How can an antibody grip a surface where exposed backbone, greasy side chains and charges lie side by side? That is the problem posed by this site on a DUF2188 domain-containing protein from Algoriphagus. Covering nonpolar groups releases water favorably, but each polar group buried along with them needs a new partner.

The target sequence is: MSTKDISGDLKKKFMESIEFHKDHVHVVEMSEGWVIKREGSKKTIQTASSQEAAMKAIHELKNVSKVYVHPKVGDISIEKME

The starting antibody Fv is: VH: QVQLQESGPGLVKPSETLSLTCTVSGGSISSSSYDWGWIRQPPGKGLEWIGSINYSGSTYYNPSLKSRVTISVDTSKNQFSLKMNSMTAADTAVYYCARLPERPSKKKKRLRVSDKIYWGQGTLVTVSS VL: QSALTQPPSVSGAPGQRVAISCTGSSASIRSSLVIHWYQQLPRTAPKLLIYGDSIRPSGVPDRFSGSQSGTSASLVITGLQPEDEADYFCQSSNFNNGHSVFGTGTKVTVL

Predicted structure:
């Protein structure tokens, strides 16, 4: 998992949003792992081998108020941050 | 697919108890992902959350109503119910049951968000002598 | 004690843009909420319009959009249509006590 863009379905969901909030982080399950990026950004912050590892990495980031978790299958979930 | 339907009396006398039942079809209350709520709307006014219950019987109530409200669930009948004591004219409203988003807790930092949120059609309850 | 405040009414001509704010009254409501929006057409039950701050259910036109940041949320309707005349409610839950909170409601009038 590298700096590649988020999947077409996820891009559609981002583009349907009127506003991009840099303090919102998205964690997206891809075929080879989990991709972490800030809302509205094309750049991958980092990748992780599991959802748990991705969330651990996010807890060390500055200025994160919400995390949106996008599994390949199933509902989106939202985690608030301090 | 999931459908909710309110049932109960449309007329309640002052000081008496309102009893309503919500019957759920097309899905099971036993899902831990959802909260099952009662909401009311006085004529021409906004929505007021009364309270909610999950499949295990855990309840949360609007503090302004808590002293007179009881919500219960019967998973074997796939129903949940509202009992509200000491009704007055101010309690005249349309009463809705709904499948609401997951209820947060201090142990559940992550909330599942889903478009599978449904409301009953509502039932008018008039409090009149 | 906790509330979500919305303007009582907004209006616009067909094709115009209207925006509805939804603001929490306490820090625990404002800073940690996930916001949902409901449309209530006259004499009908509310229906889910936007969930998880900004996500549109299938079948909701893309002229409806939502956002949430910090202390408030917004619902925006672009290209306003006569059928958009309805009441709109935001809803969230208090993360600390689990209570559900509905906004005060906004009537949208199409001129």
């Amino acid at each position: 998992m590298s700096t590649k863009d988020i999947s077409g379905d996820l891009k559609k969901k981002f583009m349907e949003s009127i506003e991009f909030h840099k303090d919102h982080v998205h964690v997206v399950e891809m075929s080879e792992g989990w991709v972490i990026k800030r809302e509205g950004s094309k750049k991958t912050i980092q990748t992780a081998s599991s959802q748990e590892a991705a969330m651990k990495a996010i807890h060390e980031l500055k200025n994160v108020s919400k995390v949106y978790v996008h599994p390949k299958v199933g509902d989106i979930s939202i985690e608030k941050m301090e | 697919q999931v459908q909710l339907q309110e049932s109960g009396p449309g007329l309640v006398k002052p000081s008496e108890t309102l009893s309503l039942t919500c019957t759920v079809s097309g899905g099971s209350i036993s899902s831990s992902s959802y909260d099952w709520g009662w909401i009311r709307q006085p004529p021409g006014k906004g929505l007021e959350w009364i309270g909610s219950i999950n499949y295990s019987g855990s309840t949360y109530y609007n503090p302004s109503l808590k002293s007179r409200v009881t919500i219960s669930v019967d998973t074997s009948k796939n129903q949940f119910s509202l009992k509200m004591n000491s009704m007055t004219a101010a309690d005249t409203a349309v009463y809705y049951c709904a499948r609401l988003p997951e209820r947060p807790s201090k142990k559940k930092k992550r909330l599942r968000v889903s478009d599978k949120i449904y409301w009953g059609q509502g039932t008018l309850v008039t409090v009149s002598s | 004690q906790s509330a979500l405040t919305q303007p009582p009414s907004v209006s616009g001509a067909p094709g115009q843009r209207v925006a509805i704010s939804c603001t929490g009254s306490s820090a625990s409501i404002r800073s940690s909420l996930v916001i949902h929006w409901y449309q209530q057409l006259p004499r009908t039950a509310p229906k889910l319009l936007i969930y998880g701050d900004s996500i549109r259910p299938s079948g909701v036109p893309d002229r409806f959009s939502g956002s949430q940041s910090g202390t408030s949320a917004s619902l925006v309707i672009t290209g306003l249509q006569p059928e958009d005349e309805a009441d709109y409610f935001c809803q969230s839950s208090n993360f600390n006590n689990g209570h559900s909170v509905f906004g005060t409601g906004t009537k949208v009038t199409v001129l």

Residues are numbered sequentially along each chain, without an antibody numbering scheme, and the binder's are labeled heavy or light. All structures and binding outcomes here are computed, and none has been checked in the laboratory.

In the starting model, CDR-H3 lies along the target from Asp75 to Glu79. The light chain shares target Ile76 and Ile78 with it and also reaches Glu16, His21, Lys66, Tyr68 and Lys80. Each candidate is made from, and compared with, the parent sequence, meaning the best design so far.

## Light D53T and N96T

Light Asp53 forms a salt bridge with target Lys66 and a hydrogen bond with Tyr68, while light Asn96 grazes target Lys80. What happens when both become threonine?

Predicted binding is reduced, and the parent sequence stays. The complex is too uncertain to show new contacts. Losing the charge beside Lys66 is a plausible cause, although the two substitutions are not separated.

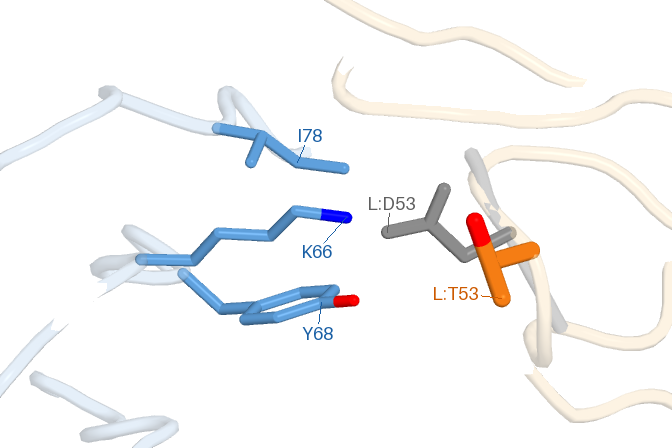
Light D53T near target Lys66, Tyr68 and Ile78, with the old side chain gray, the new one orange and target residues blue. These views use one predicted model apiece and draw its polar contacts as dashes; the text goes by what most predictions agree on, which may be fewer bonds.

## Heavy L111F

Heavy Leu111, in CDR-H3, shares a main-chain hydrogen bond with target Ile78. Does a change to phenylalanine matter when the contact runs through the backbone?

It brings a predicted loss, and the candidate is dropped. No reliable placement emerges, but a broad, rigid ring may be hard to accommodate where two backbones meet.

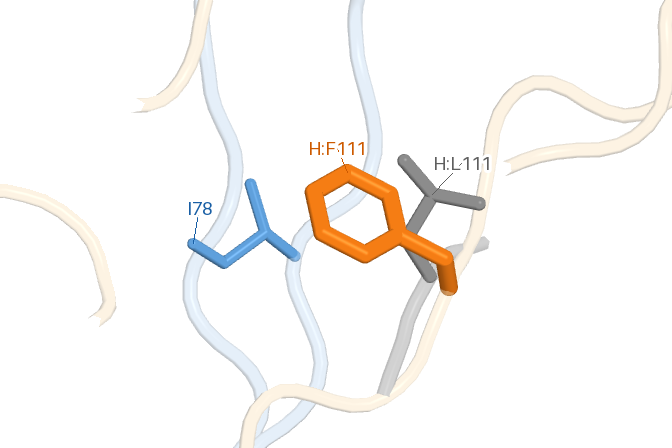
Heavy L111F beside target Ile78.

## Heavy V113Y

Heavy Val113 bonds backbone to backbone with target Ile76 and rests against both Ile76 and Ile78. How does tyrosine fare here?

This candidate is set aside with reduced predicted binding and an unresolved interface. Compact, nonpolar valine probably fits against the isoleucines in a way that a long phenolic side chain cannot.

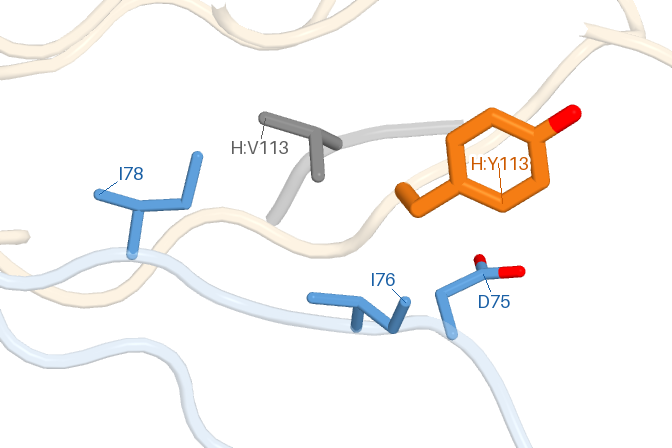
Heavy V113Y laid onto the parent's pose, with target Asp75, Ile76 and Ile78.

## Heavy L111N and light S54Y

Heavy Leu111 has its backbone bond to target Ile78, whereas light Ser54, in CDR-L2, has no consistent target partner. What do asparagine and tyrosine, respectively, bring?

Predicted binding is essentially unchanged, so neither is kept. Heavy Asn111 preserves the backbone bond. Light Tyr54 lies against target Phe14, Ser17, His21 and Tyr68 and hydrogen-bonds to His21. Either this added surface is worth little, or the substitutions offset each other.

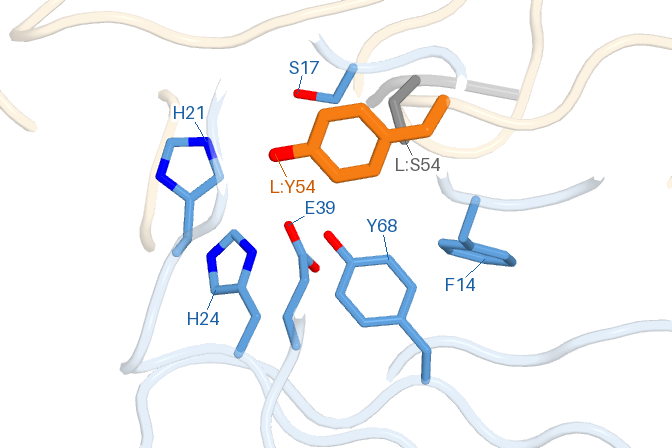
Light S54Y among target Phe14, Ser17, His21, His24, Glu39 and Tyr68.

## Heavy L111I and light I35V

Heavy Leu111, paired with the backbone of target Ile78, becomes its isomer. Light Ile35, a CDR-L1 residue without lasting target contact, loses one carbon. What follows?

The result is a predicted gain, and both substitutions enter the parent sequence. Heavy Ile111 keeps the same bond and light Val35 still has no regular partner, so contacts do not explain it. Isoleucine's beta-branching may favor an extended backbone, but either change could be responsible.

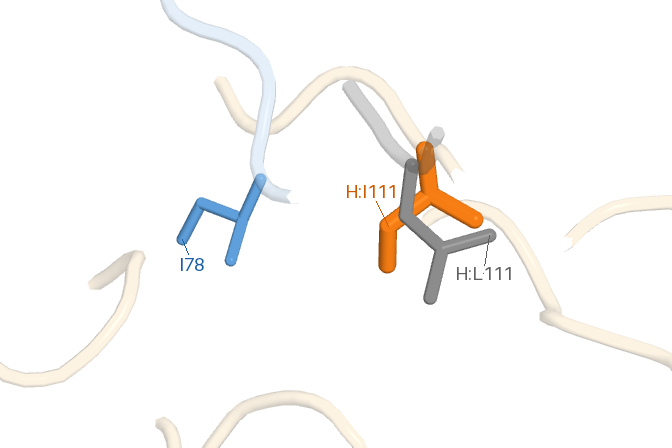
Heavy L111I next to target Ile78.

## Light L33T

Light Leu33, in CDR-L1, hydrogen-bonds through its backbone to target Lys66. What does the smaller, polar threonine do in its place?

Predicted binding is greatly improved, and this candidate becomes the parent sequence. Light Thr33 retains the bond, but the antibody shifts on the target. Light Arg30 gains a salt bridge to target Asp23 and a backbone hydrogen bond to His24, while heavy Arg110 trades packing against target Ser77 for a hydrogen bond to it. The smaller residue may let CDR-L1 settle where those partners are within reach.

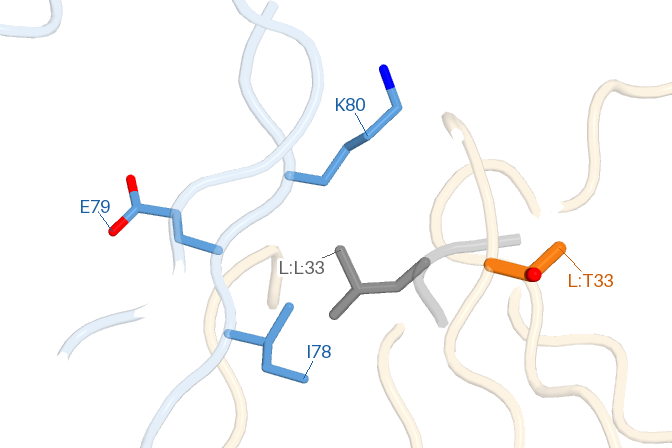
Light L33T with target Ile78, Glu79 and Lys80.

## Heavy K109N

Heavy Lys109, in CDR-H3, makes a main-chain hydrogen bond with target Lys80. What is the effect of a shorter, neutral asparagine?

There is no appreciable predicted change, and lysine stays. Heavy Asn109 keeps the bond and adds another to the backbone of target Lys80. The positive charge seems dispensable in this setting, or else the new bond compensates for it.

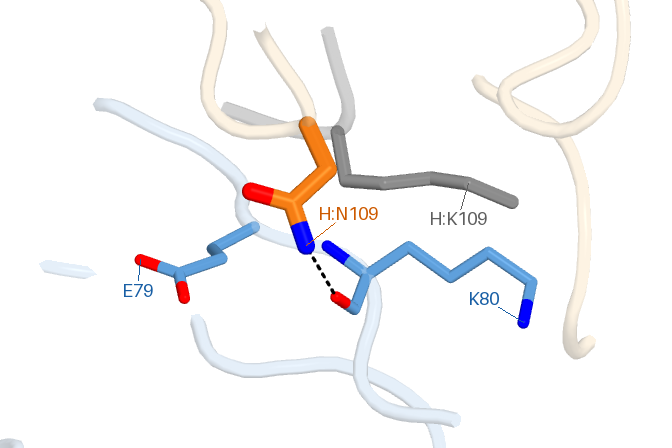
Heavy K109N alongside target Glu79 and Lys80.

## Heavy P101I

Heavy Pro101 sits near the start of CDR-H3 and makes no sustained contact with the target. Does isoleucine there make a difference?

It gives a predicted gain and is carried forward. Heavy Ile101 has no steady target partner either. Elsewhere, heavy Arg110 returns from hydrogen bonding to packing at target Ser77, and heavy Arg112 loses a salt bridge with target Asp75. These changes offer no clear explanation, though removing proline's backbone constraint may let the loop adopt a more suitable shape.

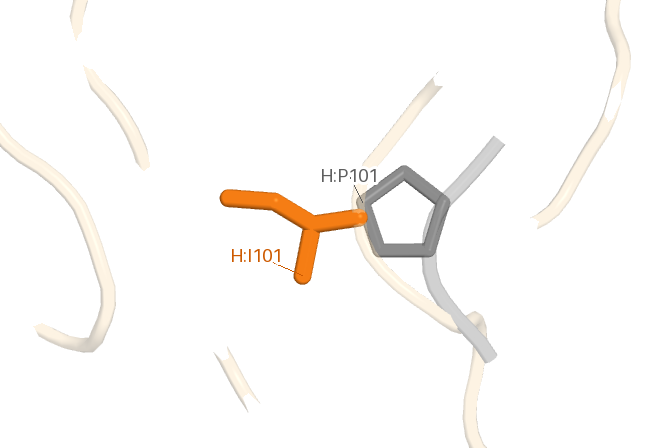
Heavy P101I, with no target residue near enough to be drawn.

## Heavy V113Y and light S31G

Heavy Val113 still bonds to target Ile76 and leans on Ile76 and Ile78. Light Ser31, in CDR-L1, skims target Asp23, Ser65, Lys66 and Lys80. How does the current parent respond to tyrosine at the first position and glycine at the second?

A large predicted loss rules the pair out, and no dependable arrangement is found. Tyrosine was already unfavorable alone, making it the likelier cause, but glycine could also loosen CDR-L1.

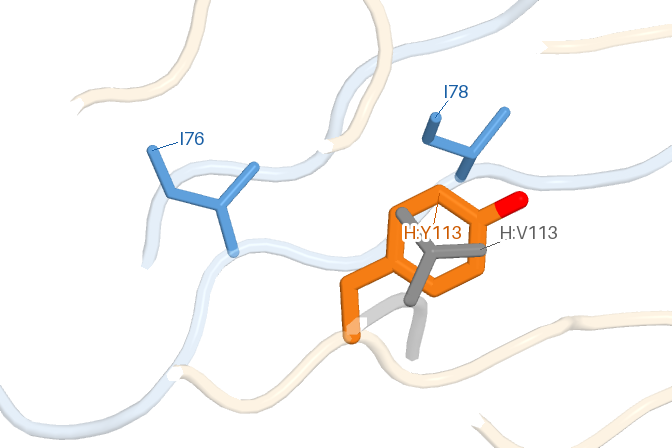
Heavy V113Y near target Ile76 and Ile78.

## Heavy V113D and light D53W

Heavy Val113 covers target Ile76 and Ile78. Light Asp53 pairs with the charge of target Lys66 and both touches and hydrogen-bonds to Tyr68. What if they become aspartate and tryptophan, respectively?

Predicted binding is sharply reduced, and the parent sequence stands. The new contacts cannot be trusted. Either substitution could be costly, since one puts a charge against hydrocarbon and the other replaces a salt bridge partner with a bulky ring system.

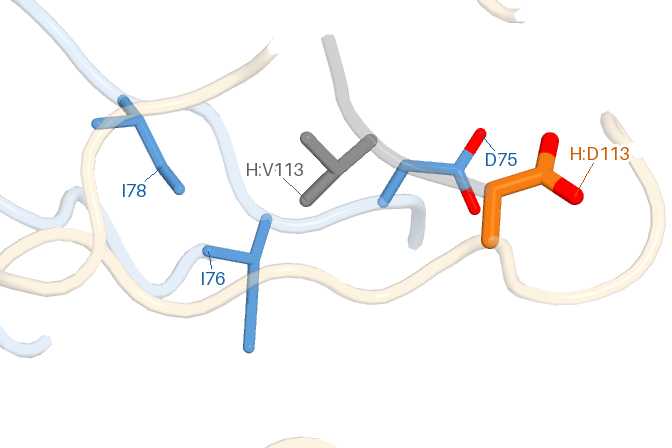
Heavy V113D superimposed on the parent's pose, with target Asp75, Ile76 and Ile78.

## Light G52D

Light Gly52, in CDR-L2, only brushes target Tyr68 and Ile78. What comes of placing a second aspartate here, next to light Asp53?

The predicted loss is large, and the candidate is discarded without a well-defined complex. Glycine's faint contact may reflect a tight space, where a carboxylate would be both crowded and stripped of water.

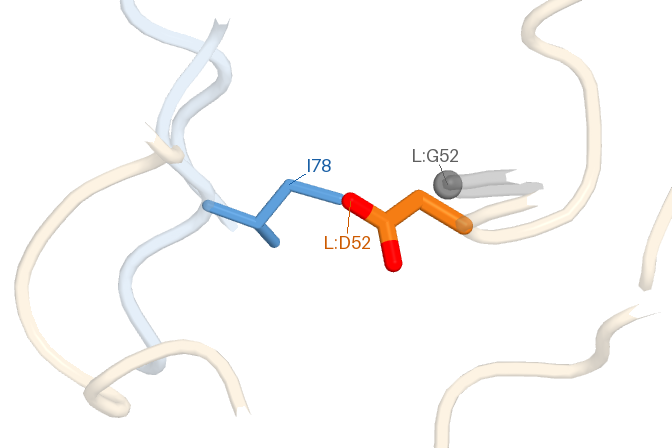
Light G52D overlaid on the parent's pose, beside target Ile78.

## Light D53L

Light Asp53 engages target Lys66 by charge and Tyr68 by hydrogen bonding and packing. How does leucine, similarly branched but nonpolar, compare?

Predicted binding is strongly reduced, so aspartate remains. Although the geometry is uncertain, this single substitution shows that the position matters by itself. Leucine can supply neither polar interaction, which suggests that the carboxylate is the important feature, consistent with the earlier threonine and tryptophan candidates.

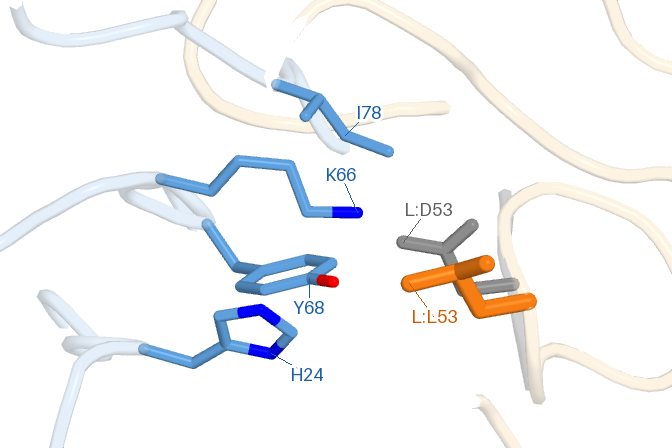
Light D53L laid onto the parent's pose, with target His24, Lys66, Tyr68 and Ile78.

## Light I55R

Light Ile55, in CDR-L2, sits against target Ile76. What happens with arginine, whose hydrocarbon stem ends in a positive charge?

It produces a large predicted loss and is not retained. Light Arg55 still meets target Ile76, and heavy Arg112 regains its salt bridge to target Asp75. However, target His21 loses its packing with light Arg30 and its backbone hydrogen bond with light Gln68. A charged group may suit this nonpolar spot poorly and disturb the seating of the light chain.

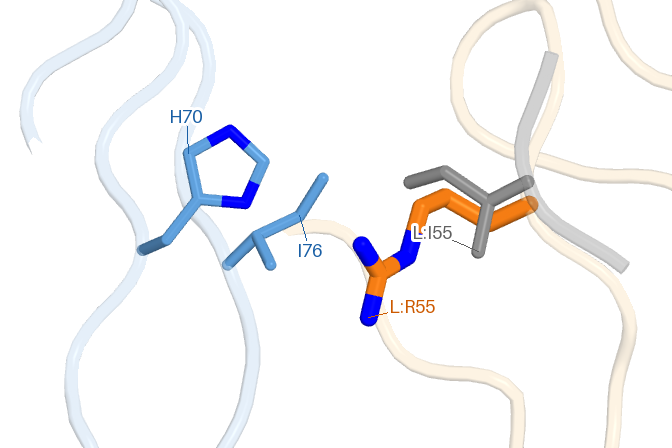
Light I55R with target His70 and Ile76.

## Heavy K109Y

In the current parent, heavy Lys109 has a salt bridge to target Glu82 as well as its backbone bond to Lys80. What does tyrosine do here?

Predicted binding is much reduced, leaving the parent sequence in place. The model settles on no clear binding mode. Losing the salt bridge may contribute, but neutral asparagine was tolerated in an earlier parent, so the ring's bulk is also a suspect.

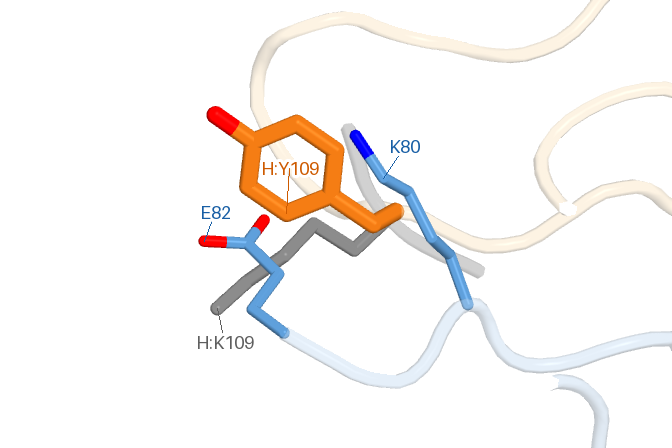
Heavy K109Y near target Lys80 and Glu82.

## Heavy S114A

Heavy Ser114, in CDR-H3, makes glancing contact with target Asp75. What is the consequence of removing its hydroxyl?

The outcome is a predicted loss, and serine is kept. Heavy Ala114 presses against target Asp75, and the salt bridge from heavy Arg112 to Asp75 returns. These added contacts do not account for the result; perhaps the hydroxyl helps to shape or hydrate the loop.

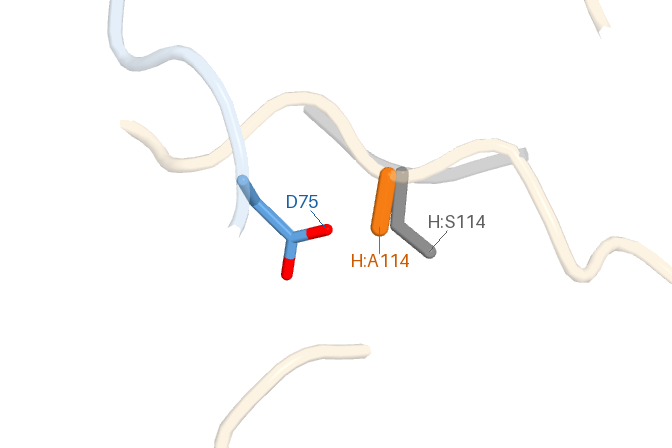
Heavy S114A beside target Asp75.

## Light G52A and F95H

Light Gly52 lightly contacts target Tyr68 and Ile78, while light Phe95, in CDR-L3, lies against target Ile78 and Lys80. How do an added methyl and a smaller, more polar ring fare together?

They are rejected with a large predicted loss and no trustworthy structure. Alanine may crowd the interface, and histidine may cover target Ile78 less well, but their shares are unknown.

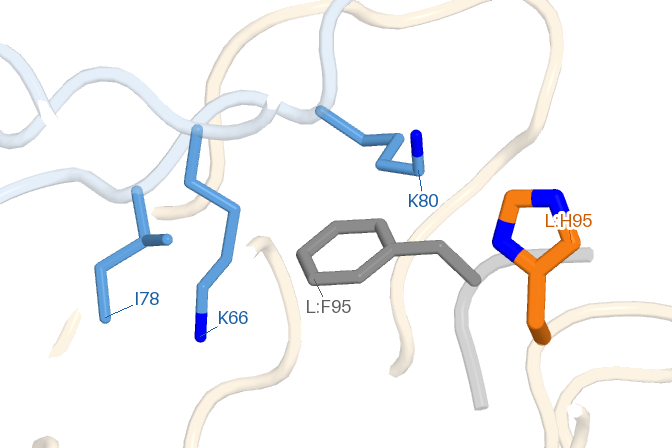
Light F95H placed on the parent's pose, with target Lys66, Ile78 and Lys80.

## Light G52T

Light Gly52, just within reach of target Tyr68 and Ile78, now becomes threonine. How does an uncharged, branched side chain behave here?

Predicted binding is greatly reduced, and glycine stays. The contacts are again undetermined. Since neutral threonine and charged aspartate are each unfavorable alone, the likely requirement is glycine's small size or its unusual backbone freedom.

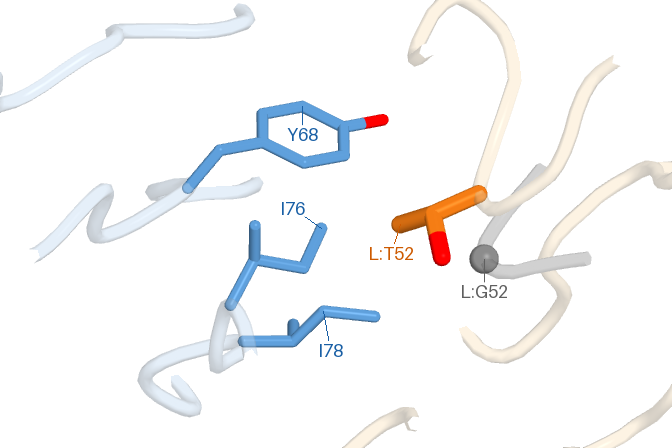
Light G52T among target Tyr68, Ile76 and Ile78.

## What the predictions favor

The best design combines heavy P101I and L111I with light L33T and I35V. It has a confidently modeled interface and a large predicted gain over the start.

Its sequence is: VH: QVQLQESGPGLVKPSETLSLTCTVSGGSISSSSYDWGWIRQPPGKGLEWIGSINYSGSTYYNPSLKSRVTISVDTSKNQFSLKMNSMTAADTAVYYCARLIERPSKKKKRIRVSDKIYWGQGTLVTVSS VL: QSALTQPPSVSGAPGQRVAISCTGSSASIRSSTVVHWYQQLPRTAPKLLIYGDSIRPSGVPDRFSGSQSGTSASLVITGLQPEDEADYFCQSSNFNNGHSVFGTGTKVTVL

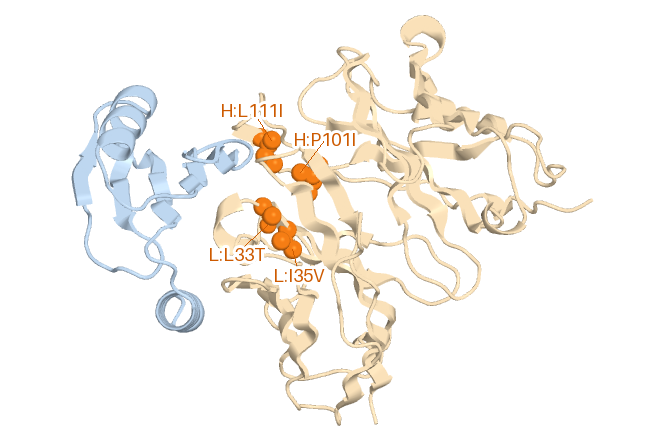
The whole final complex, with the target pale blue, the binder pale orange and side chains that differ from the start as orange spheres.

The predictions favor a CDR-H3 that pairs with the target's strand, joining the backbones of heavy residues 109, 111 and 113 to target Lys80, Ile78 and Ile76. Lysine or asparagine serves at heavy 109, and compact, nonpolar valine at heavy 113. Isoleucine suits heavy 111, though its gain is seen only together with light Val35. Heavy Arg110 adds a salt bridge to target Glu79, and the loop does better with isoleucine than proline at heavy 101, and with serine than alanine at heavy 114.

In the light chain, the models prefer the Asp53 carboxylate facing target Lys66 and Tyr68, with glycine at light 52. Nonpolar light Ile55 and Phe95 cover target Ile76 and Ile78. Threonine at light 33 gives the largest predicted step forward, in a pose where light Arg30 reaches target Asp23 and His24.

The predictions argue against aromatic rings at heavy 109, 111 and 113, a side chain at light 52, removal of the acid at light 53, and arginine at light 55. Extra contacts alone do not ensure a predicted gain here, and the favored substitutions preserve the backbone pairing while apparently adjusting how the loops sit.